Mutating a minibinder against a polyketide cyclase

The target is a polyketide cyclase from Alphaproteobacteria.

Target sequence: MTIKLPKAIEAYFEADRTGSPDAIAATFTENGAVKDKGKTHKGREAIHAWMADEAQQYSYTVEPFLITTENGKTQVTAHAAGDFPGSPIDLRFFFVLASDKVADWRSPYDTVS

Starting binder, 67 residues: SYVTVSVLNEDGKQVPITPKDFAKKLEKRGITYETDKDGNVDVTIPKKDLNEILKEFGMPPYSDYLQ

Here is the predicted structure of the unmutated complex.
Amino acid sequence: MTIKLPKAIEAYFEADRTGSPDAIAATFTENGAVKDKGKTHKGREAIHAWMADEAQQYSYTVEPFLITTENGKTQVTAHAAGDFPGSPIDLRFFFVLASDKVADWRSPYDTVS
Amino acid sequence: SYVTVSVLNEDGKQVPITPKDFAKKLEKRGITYETDKDGNVDVTIPKKDLNEILKEFGMPPYSDYLQ
């Protein structure tokens, strides 16, 4: 019935809508990692700090519409619209899941060298 | 070199790719797909076909997540 979006990924986007660093960190495994803007934030404490420091100054919505899965890795393409520069834009998020939690998350903005 | 693709039914929302339009691209290529009770389209297709379809929608190609 709701197999189109794995529970861990649903939880991530729900937490993201709240903007709560605690809620976002809780969607990850204990040793989960965020890769964003060429930096890696490992563990829930680091993820919490990352989200609190990156607190968005913009109001926006994110609507997932395309999900691709290969070898246990999931890409989610979502339509983002809001008051940020460059809106609207389609973003691609990369997830590796474990035990109904996010083990690895890569930002669409992790376009390092 | 196959990927599993789900296109979500976001009725009433403006998203670049809808299940209906994606399904038309699959039908044009003779590719069998499934539609669930919520209107989502699910298919397993070669990456090459996905990239062609994405290009037709003006979207970036599927990229490998290797790291």
């Amino acid at each position: 019935m709701t197999i189109k979006l794995p529970k861990a990924i649903e939880a991530y986007f729900e937490a993201d809508r709240t903007g709560s660093p605690d809620a976002i960190a809780a969607t990850f495994t204990e040793n989960g990692a965020v890769k964003d803007k060429g930096k890696t934030h490992k563990g829930r404490e680091a993820i919490h700090a990352w989200m609190a420091d990156e607190a968005q100054q913009y109001s926006y919505t994110v609507e997932p519409f395309l999900i691709t899965t290969e070898n246990g890795k999931t890409q989610v393409t979502a339509h983002a619209a809001g008051d940020f520069p460059g809106s609207p834009i389609d973003l691609r998020f990369f997830f590796v899941l474990a035990s109904d939690k996010v083990a690895d998350w890569r930002s669409p903005y992790d376009t390092v060298s | 070199s196959y990927v599993t693709v789900s296109v979500l039914n976001e009725d009433g929302k403006q998203v670049p790719i809808t299940p209906k339009d994606f399904a038309k691209k699959l039908e044009k290529r003779g590719i069998t797909y499934e539609t669930d009770k919520d209107g989502n389209v699910d298919v397993t297709i070669p990456k090459k076909d996905l990239n062609e379809i994405l290009k037709e929608f003006g979207m970036p190609p599927y990229s490998d997540y290797l790291q």

Every structure and outcome here comes from computed predictions of the interface, not from measured affinities.

Round 1 mutates the binder with L8P and N9R, giving a variant predicted to bind as well as the starting design. L8 touches the target's K4, P64, F65 and I67 and forms a backbone hydrogen bond with F65. Proline, which has no amide hydrogen, loses that bond but still touches F65 and I67, while position 9 makes no lasting contact either way. The contacts don't explain why the loss is tolerated. The starting design remains the incumbent, the best so far.

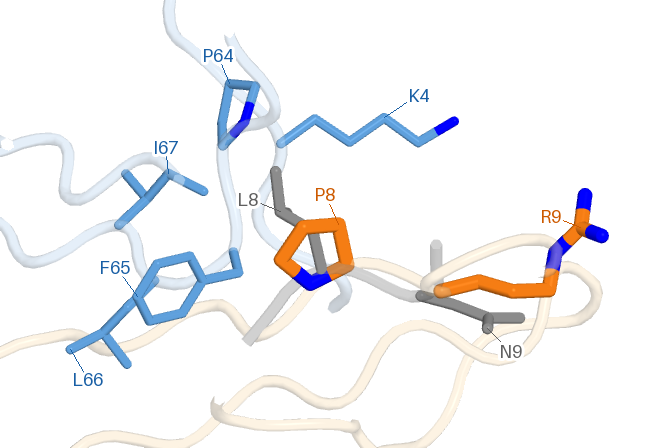
L8P and N9R near the target's K4 and P64 to I67, with old side chains in gray, new ones in orange and target residues in blue. Throughout, dashed lines are the polar contacts of just the one model drawn; only those that persist from model to model count as bonds in the text.

With V5P and S6Q in round 2, the binder is expected to hold the target far less firmly, and the variant cannot be placed on it reliably. In the incumbent, V5 grazes the target's L66, I67 and T68, and S6 pairs backbone to backbone with I67. A proline in mid-strand plausibly disrupts this pairing, though S6Q may contribute.

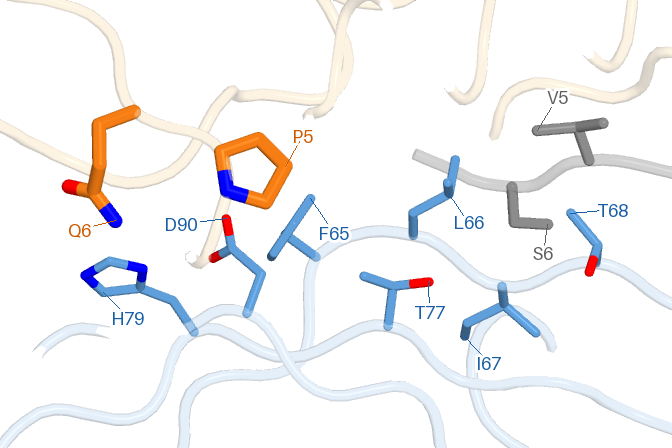
V5P and S6Q, laid onto the earlier design's pose, beside the target's F65 to T68.

Round 3 brings I17L and K37R, which the model estimates leave binding unchanged. Leucine rests against the target's F65 as isoleucine does, and neither basic residue at 37 settles on the target. Both swaps preserve the chemistry, and the incumbent stays.

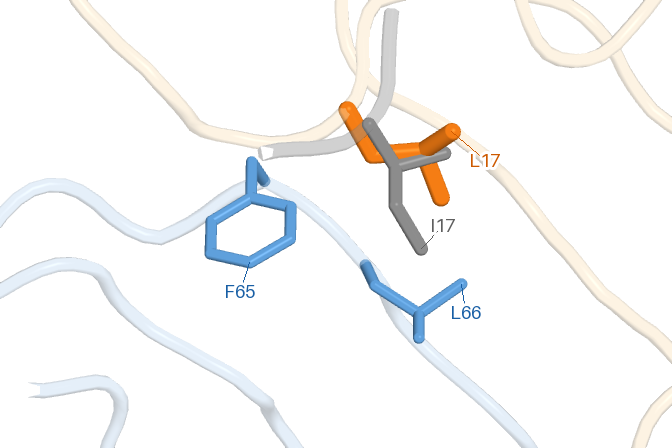
I17L next to the target's F65 and L66.

Round 4, N40D with K47P, yields an equally effective binder in the prediction. The binder's D40 and D36 form new salt bridges with the target's K4, while proline removes the one between K47 and the target's E70. Gain and loss may cancel, or these charge pairs may matter little. Neither mutation is kept.

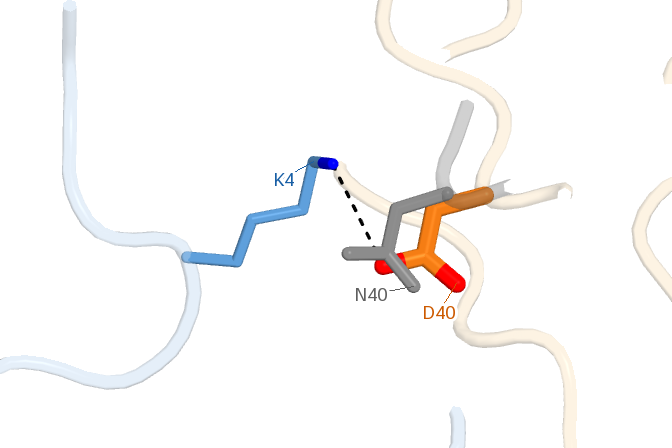
N40D beside the target's K4.

With S6R and I17Y in round 5, the modelled hold on the target is less firm. R6 retains the backbone hydrogen bond to the target's I67, and Y17 still meets the target's F65. Both side chains are larger and may fit less comfortably, but the contacts show no clear cause.

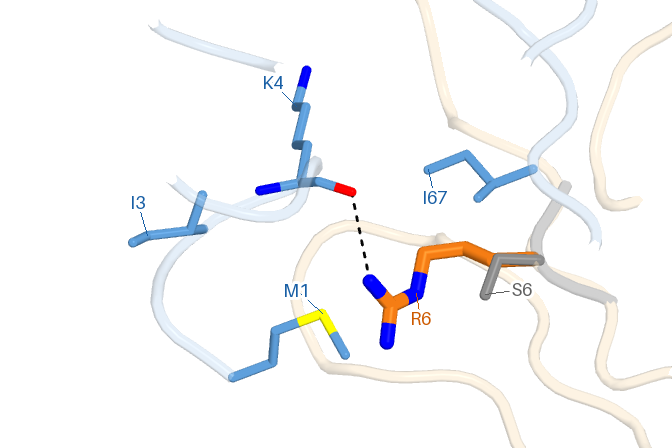
S6R near the target's M1, I3, K4 and I67.

In round 6, the model estimates that L54F and L66P boost binding. The binder's L54 only brushes the target's L66 and R92, whereas phenylalanine sits against that leucine, as the binder's V5 and V7 now do. In the binder's tail, L66 hardly reaches the target's K73, but P66 lies against F94, R106 and Y109 and makes a backbone hydrogen bond to R106. Proline suits aromatic faces and may steady the tail. Either mutation could be responsible, and the pair becomes the incumbent.

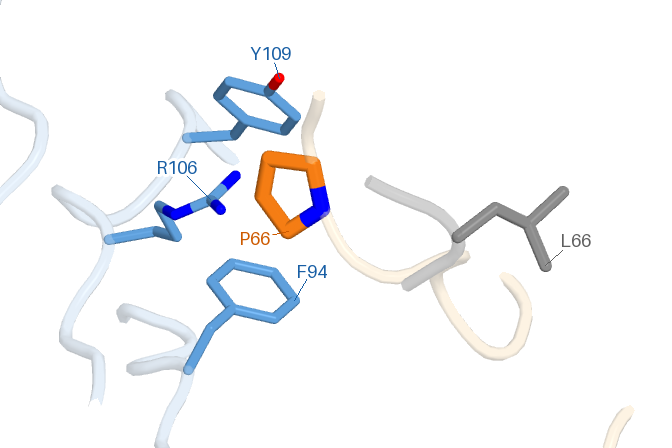
L66P with the target's F94, R106 and Y109, the old binder laid onto the new pose.

Round 7 tries Y2L and K37Q, and the variant is predicted to bind as well as the incumbent. Tyrosine and leucine at position 2 both just skim the target's E70, and position 37 stays uninvolved. These side chains seem to contribute little, and neither change is carried forward.

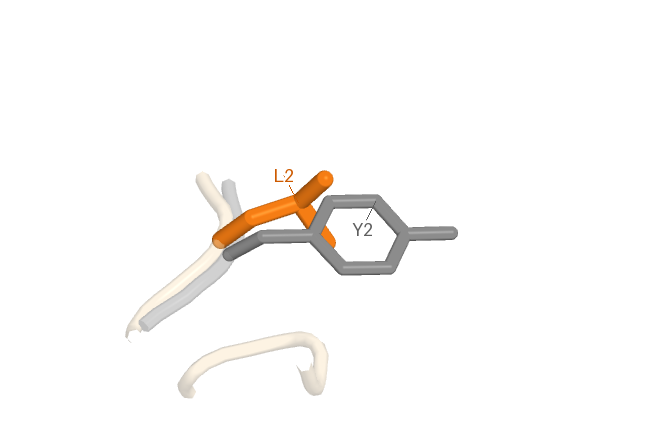
Y2L, with no target residue close enough to be drawn.

With V5L and L8M in round 8, the binder is expected to grip less firmly. L5 touches the target's L66 and T68 just as valine does. M8 keeps the backbone bond to the target's F65 and trades contact with P64 for L66. Valine favors strands more than leucine does, which may matter, but these similar contacts leave the drop unexplained.

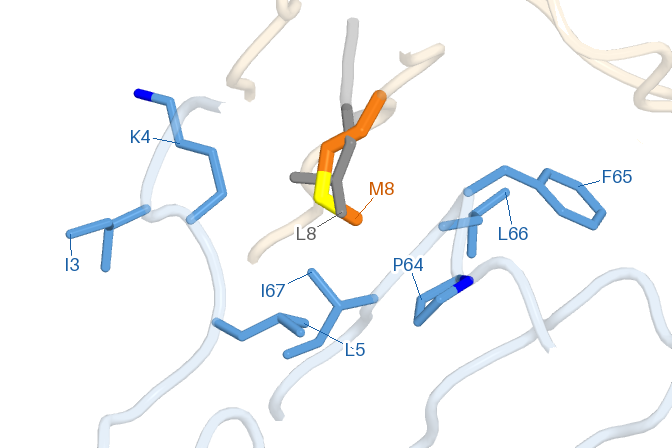
L8M among the target's I3 to L5 and P64 to I67.

Round 9 pairs V3M with L8Y, which diminishes computed binding. M3 touches the target's T68 as well as E70. Y8 leaves the target's P64, reaches L5 and hydrogen bonds to the backbone of K4 and L5. Farther away, however, the binder's Y65 loses its contact with the target's F95 and its hydrogen bond to D104. The bulkier strand may shift the binder at the tail's expense.

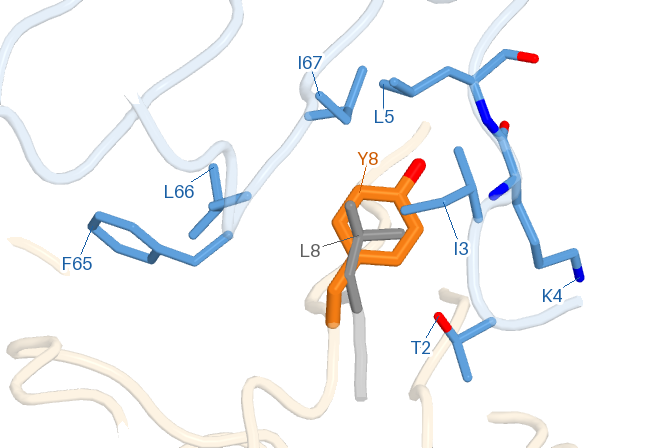
L8Y near the target's T2 to L5 and F65 to I67.

Round 10 makes E10V and V41I, producing a stronger predicted binder. The binder's E10 sits against the target's E63, putting two negative charges together. Valine removes that repulsion, keeps the contact and also reaches the target's F65. Position 41 goes from no lasting contact to grazing the target's I3, which the binder's D36 now engages. Relief of the repulsion is the likeliest reason, though it is not tested alone. This variant is the new incumbent.

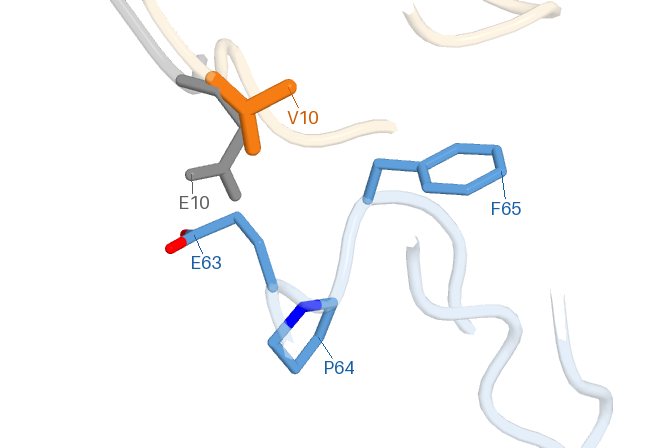
E10V beside the target's E63, P64 and F65.

With V10I and D42L in round 11, the modelled grip loosens. I10 touches the target's E63 and F65 as valine does, and L42 meets the target's I3 as aspartate does. Nearby, the binder's P16 loses the target's D90, and its I17 loses the target's L66. The added hydrophobic bulk finds no new partners and may nudge this loop out of place.

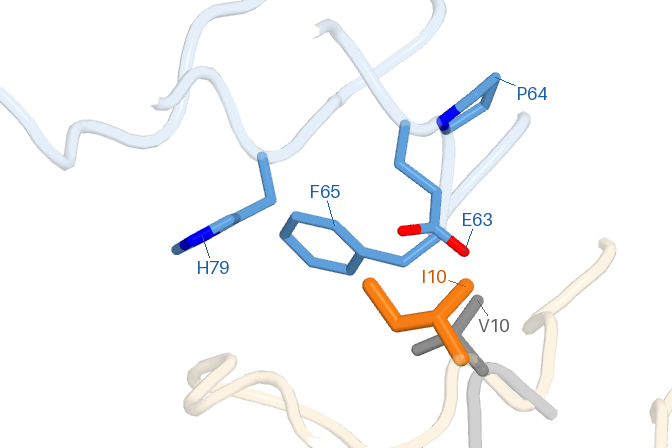
V10I with the target's E63, P64, F65 and H79.

Round 12 introduces V15L and S63L, and the model estimates that they boost binding. L15 keeps valine's contacts with the target's F65 and H79. At binder position 63, leucine gives up serine's hydrogen bond to the target's R92 but retains the backbone bond to Q75 and nestles against R92, F94 and Y109. The binder's P60 also reaches Y109. Two aromatic rings and the aliphatic stretch of an arginine make good surroundings for leucine, so S63L is the likelier contributor. Both mutations join the incumbent.

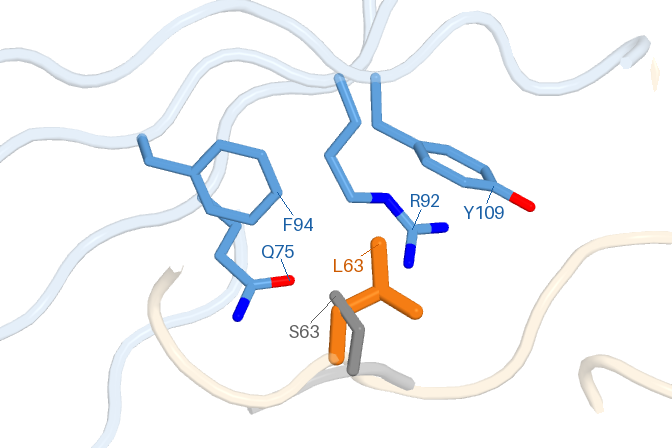
S63L among the target's Q75, R92, F94 and Y109.

D38S and L50I, in round 13, make a weaker binder according to the prediction. Position 38 has no lasting target contact before or after, and I50 loses leucine's faint touch on the target's T68. The binder's P60 also slips off the target's Y109 and T111. The effect is probably indirect, perhaps because isoleucine suits the binder's helix less well.

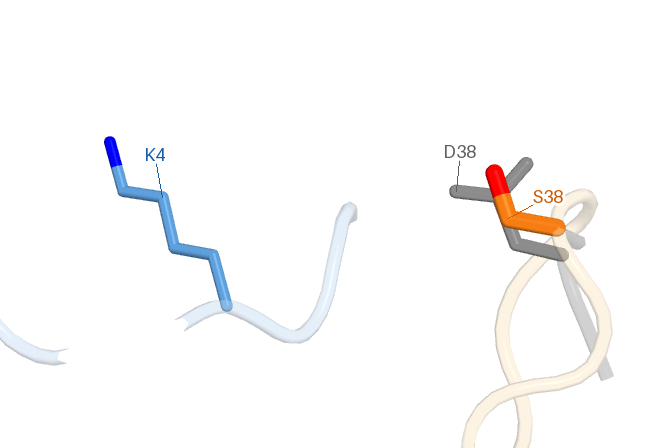
D38S near the target's K4.

With V7K and P60A in round 14, the binder is predicted to hold far less firmly. K7, like valine, only skims the target's F65 and L66, but it puts a charge by these hydrophobic residues, and the binder's I17 loses its contact with F65. P60 rests on the target's Y109 and T111, whereas alanine merely grazes R92 and T111 and leaves the tail more flexible. Either change could account for the large drop.

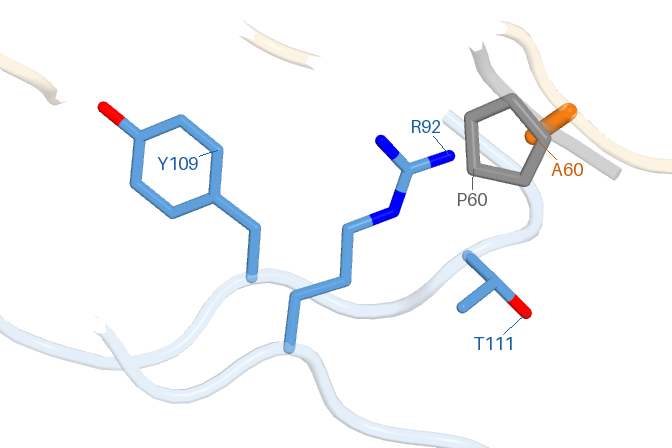
P60A beside the target's R92, Y109 and T111.

Round 15 combines T4H and P66Q, which the model estimates diminish binding sharply. H4 preserves threonine's backbone pairing with the target's T69. Q66 keeps the backbone bond to the target's R106 but loses proline's snug contact with F94 and R106, and the binder's P60 leaves Y109. That points toward the proline ring, although T4H also replaces a good strand-forming residue.

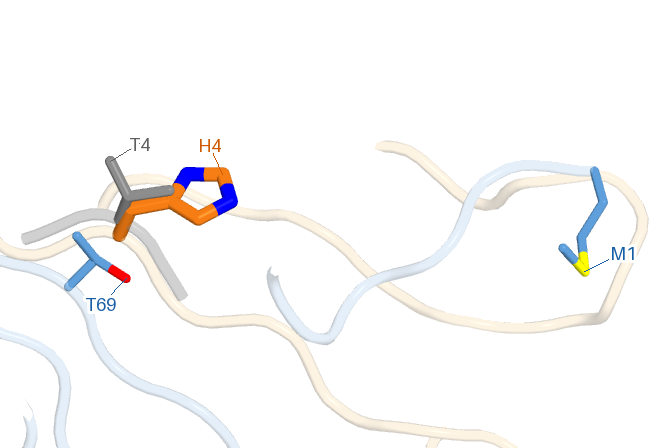
T4H with the target's M1 and T69.

Round 16, V5H with K47M, gives a weaker predicted binder. In place of valine's nonpolar contact with the target's T68, histidine hydrogen bonds to T68 and the I67 backbone and touches L66. The binder's F54 loses that leucine, and M47 cannot keep lysine's salt bridge to the target's E70. Since the bridge went without a net penalty in round 4, crowding at position 5 is a reasonable suspect.

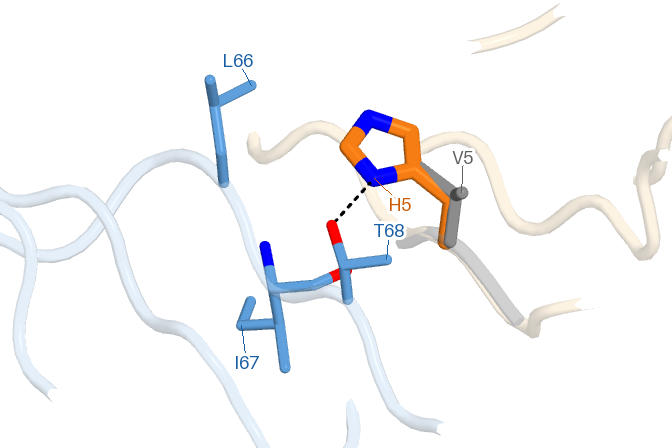
V5H against the target's L66, I67 and T68.

With L63Y and P66I in round 17, the expected hold is less firm. Y63 retains the backbone bond to the target's Q75 but loses leucine's contacts with R92, F94 and Y109. I66 makes no lasting contact at all, giving up both F94 and R106 on the target. Both new side chains are largely hydrophobic, so this surface apparently selects for shape too.

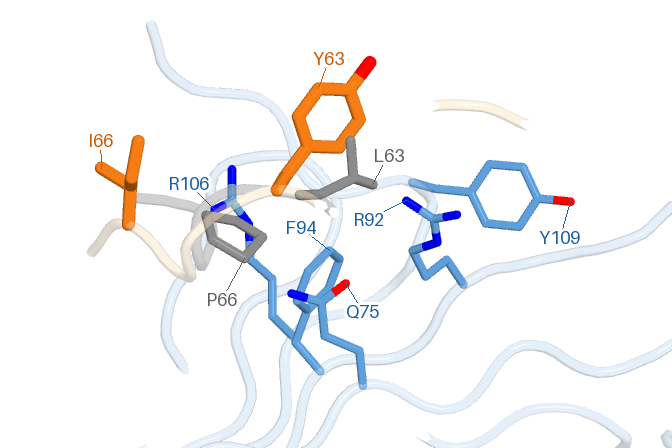
L63Y and P66I near the target's Q75, R92, F94, R106 and Y109.

In round 18, the model estimates that F54Y and Y65F diminish binding. Y54 still touches the target's L66, though it brings a hydroxyl to a nonpolar contact. The binder's new F65 keeps tyrosine's contacts with the target's K73, F94, F95, V96 and R106 but loses D104, having no hydroxyl to bond with it. That lost hydrogen bond is a plausible cause, though F54Y may share the blame.

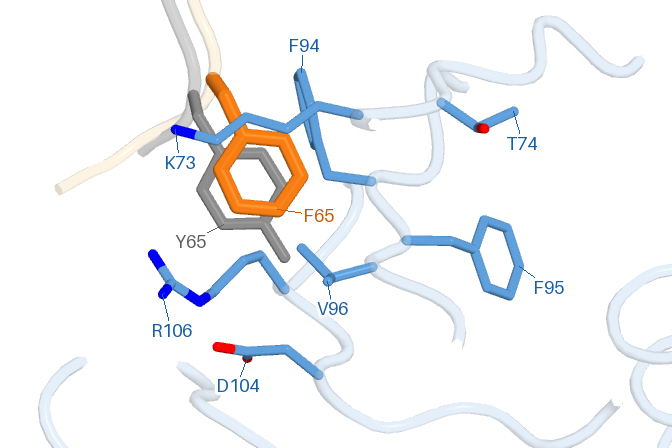
Y65F among the target's K73, T74, F94 to V96, D104 and R106.

The best design is the incumbent from round 12, which carries E10V, V15L, V41I, L54F, S63L and L66P. It has a confidently modelled interface and is predicted to bind far better than the starting design.

Final binder: SYVTVSVLNVDGKQLPITPKDFAKKLEKRGITYETDKDGNIDVTIPKKDLNEIFKEFGMPPYLDYPQ

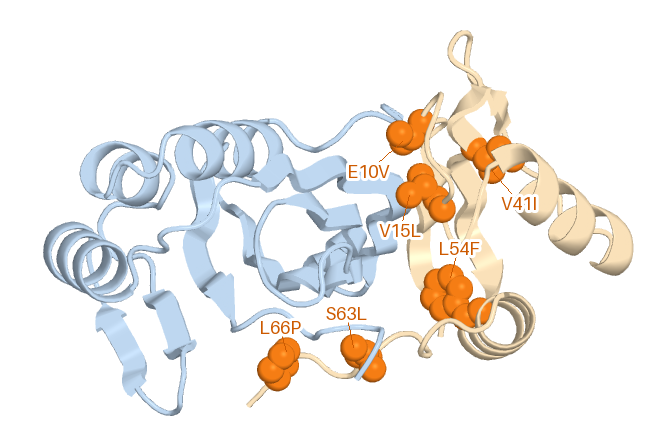
The whole final complex, with the target in pale blue, the binder in pale orange and side chains that differ from the start as orange spheres.

The predictions favor a binder that pairs a strand with the target's F65 to T69, through backbone hydrogen bonds from binder positions 4, 6 and 8, with compact side chains such as V3, T4, V5 and S6. Around the target's F65 they favor medium-sized nonpolar residues at binder positions 8, 15 and 17, plus an uncharged valine at 10, next to the target's E63. Phenylalanine at binder position 54 suits the target's L66.

The other anchor is the binder's tail, where the predictions favor P60 against the target's Y109 and T111, L63 against R92, F94 and Y109, Y65 with its hydroxyl on D104, and P66 against F94 and R106. They disfavor designs with proline or bulkier residues at binder position 5, lysine at 7, an acid at 10, or replacements for the tail prolines at 60 and 66. Because every mutation came with a partner, each of these preferences is an inference.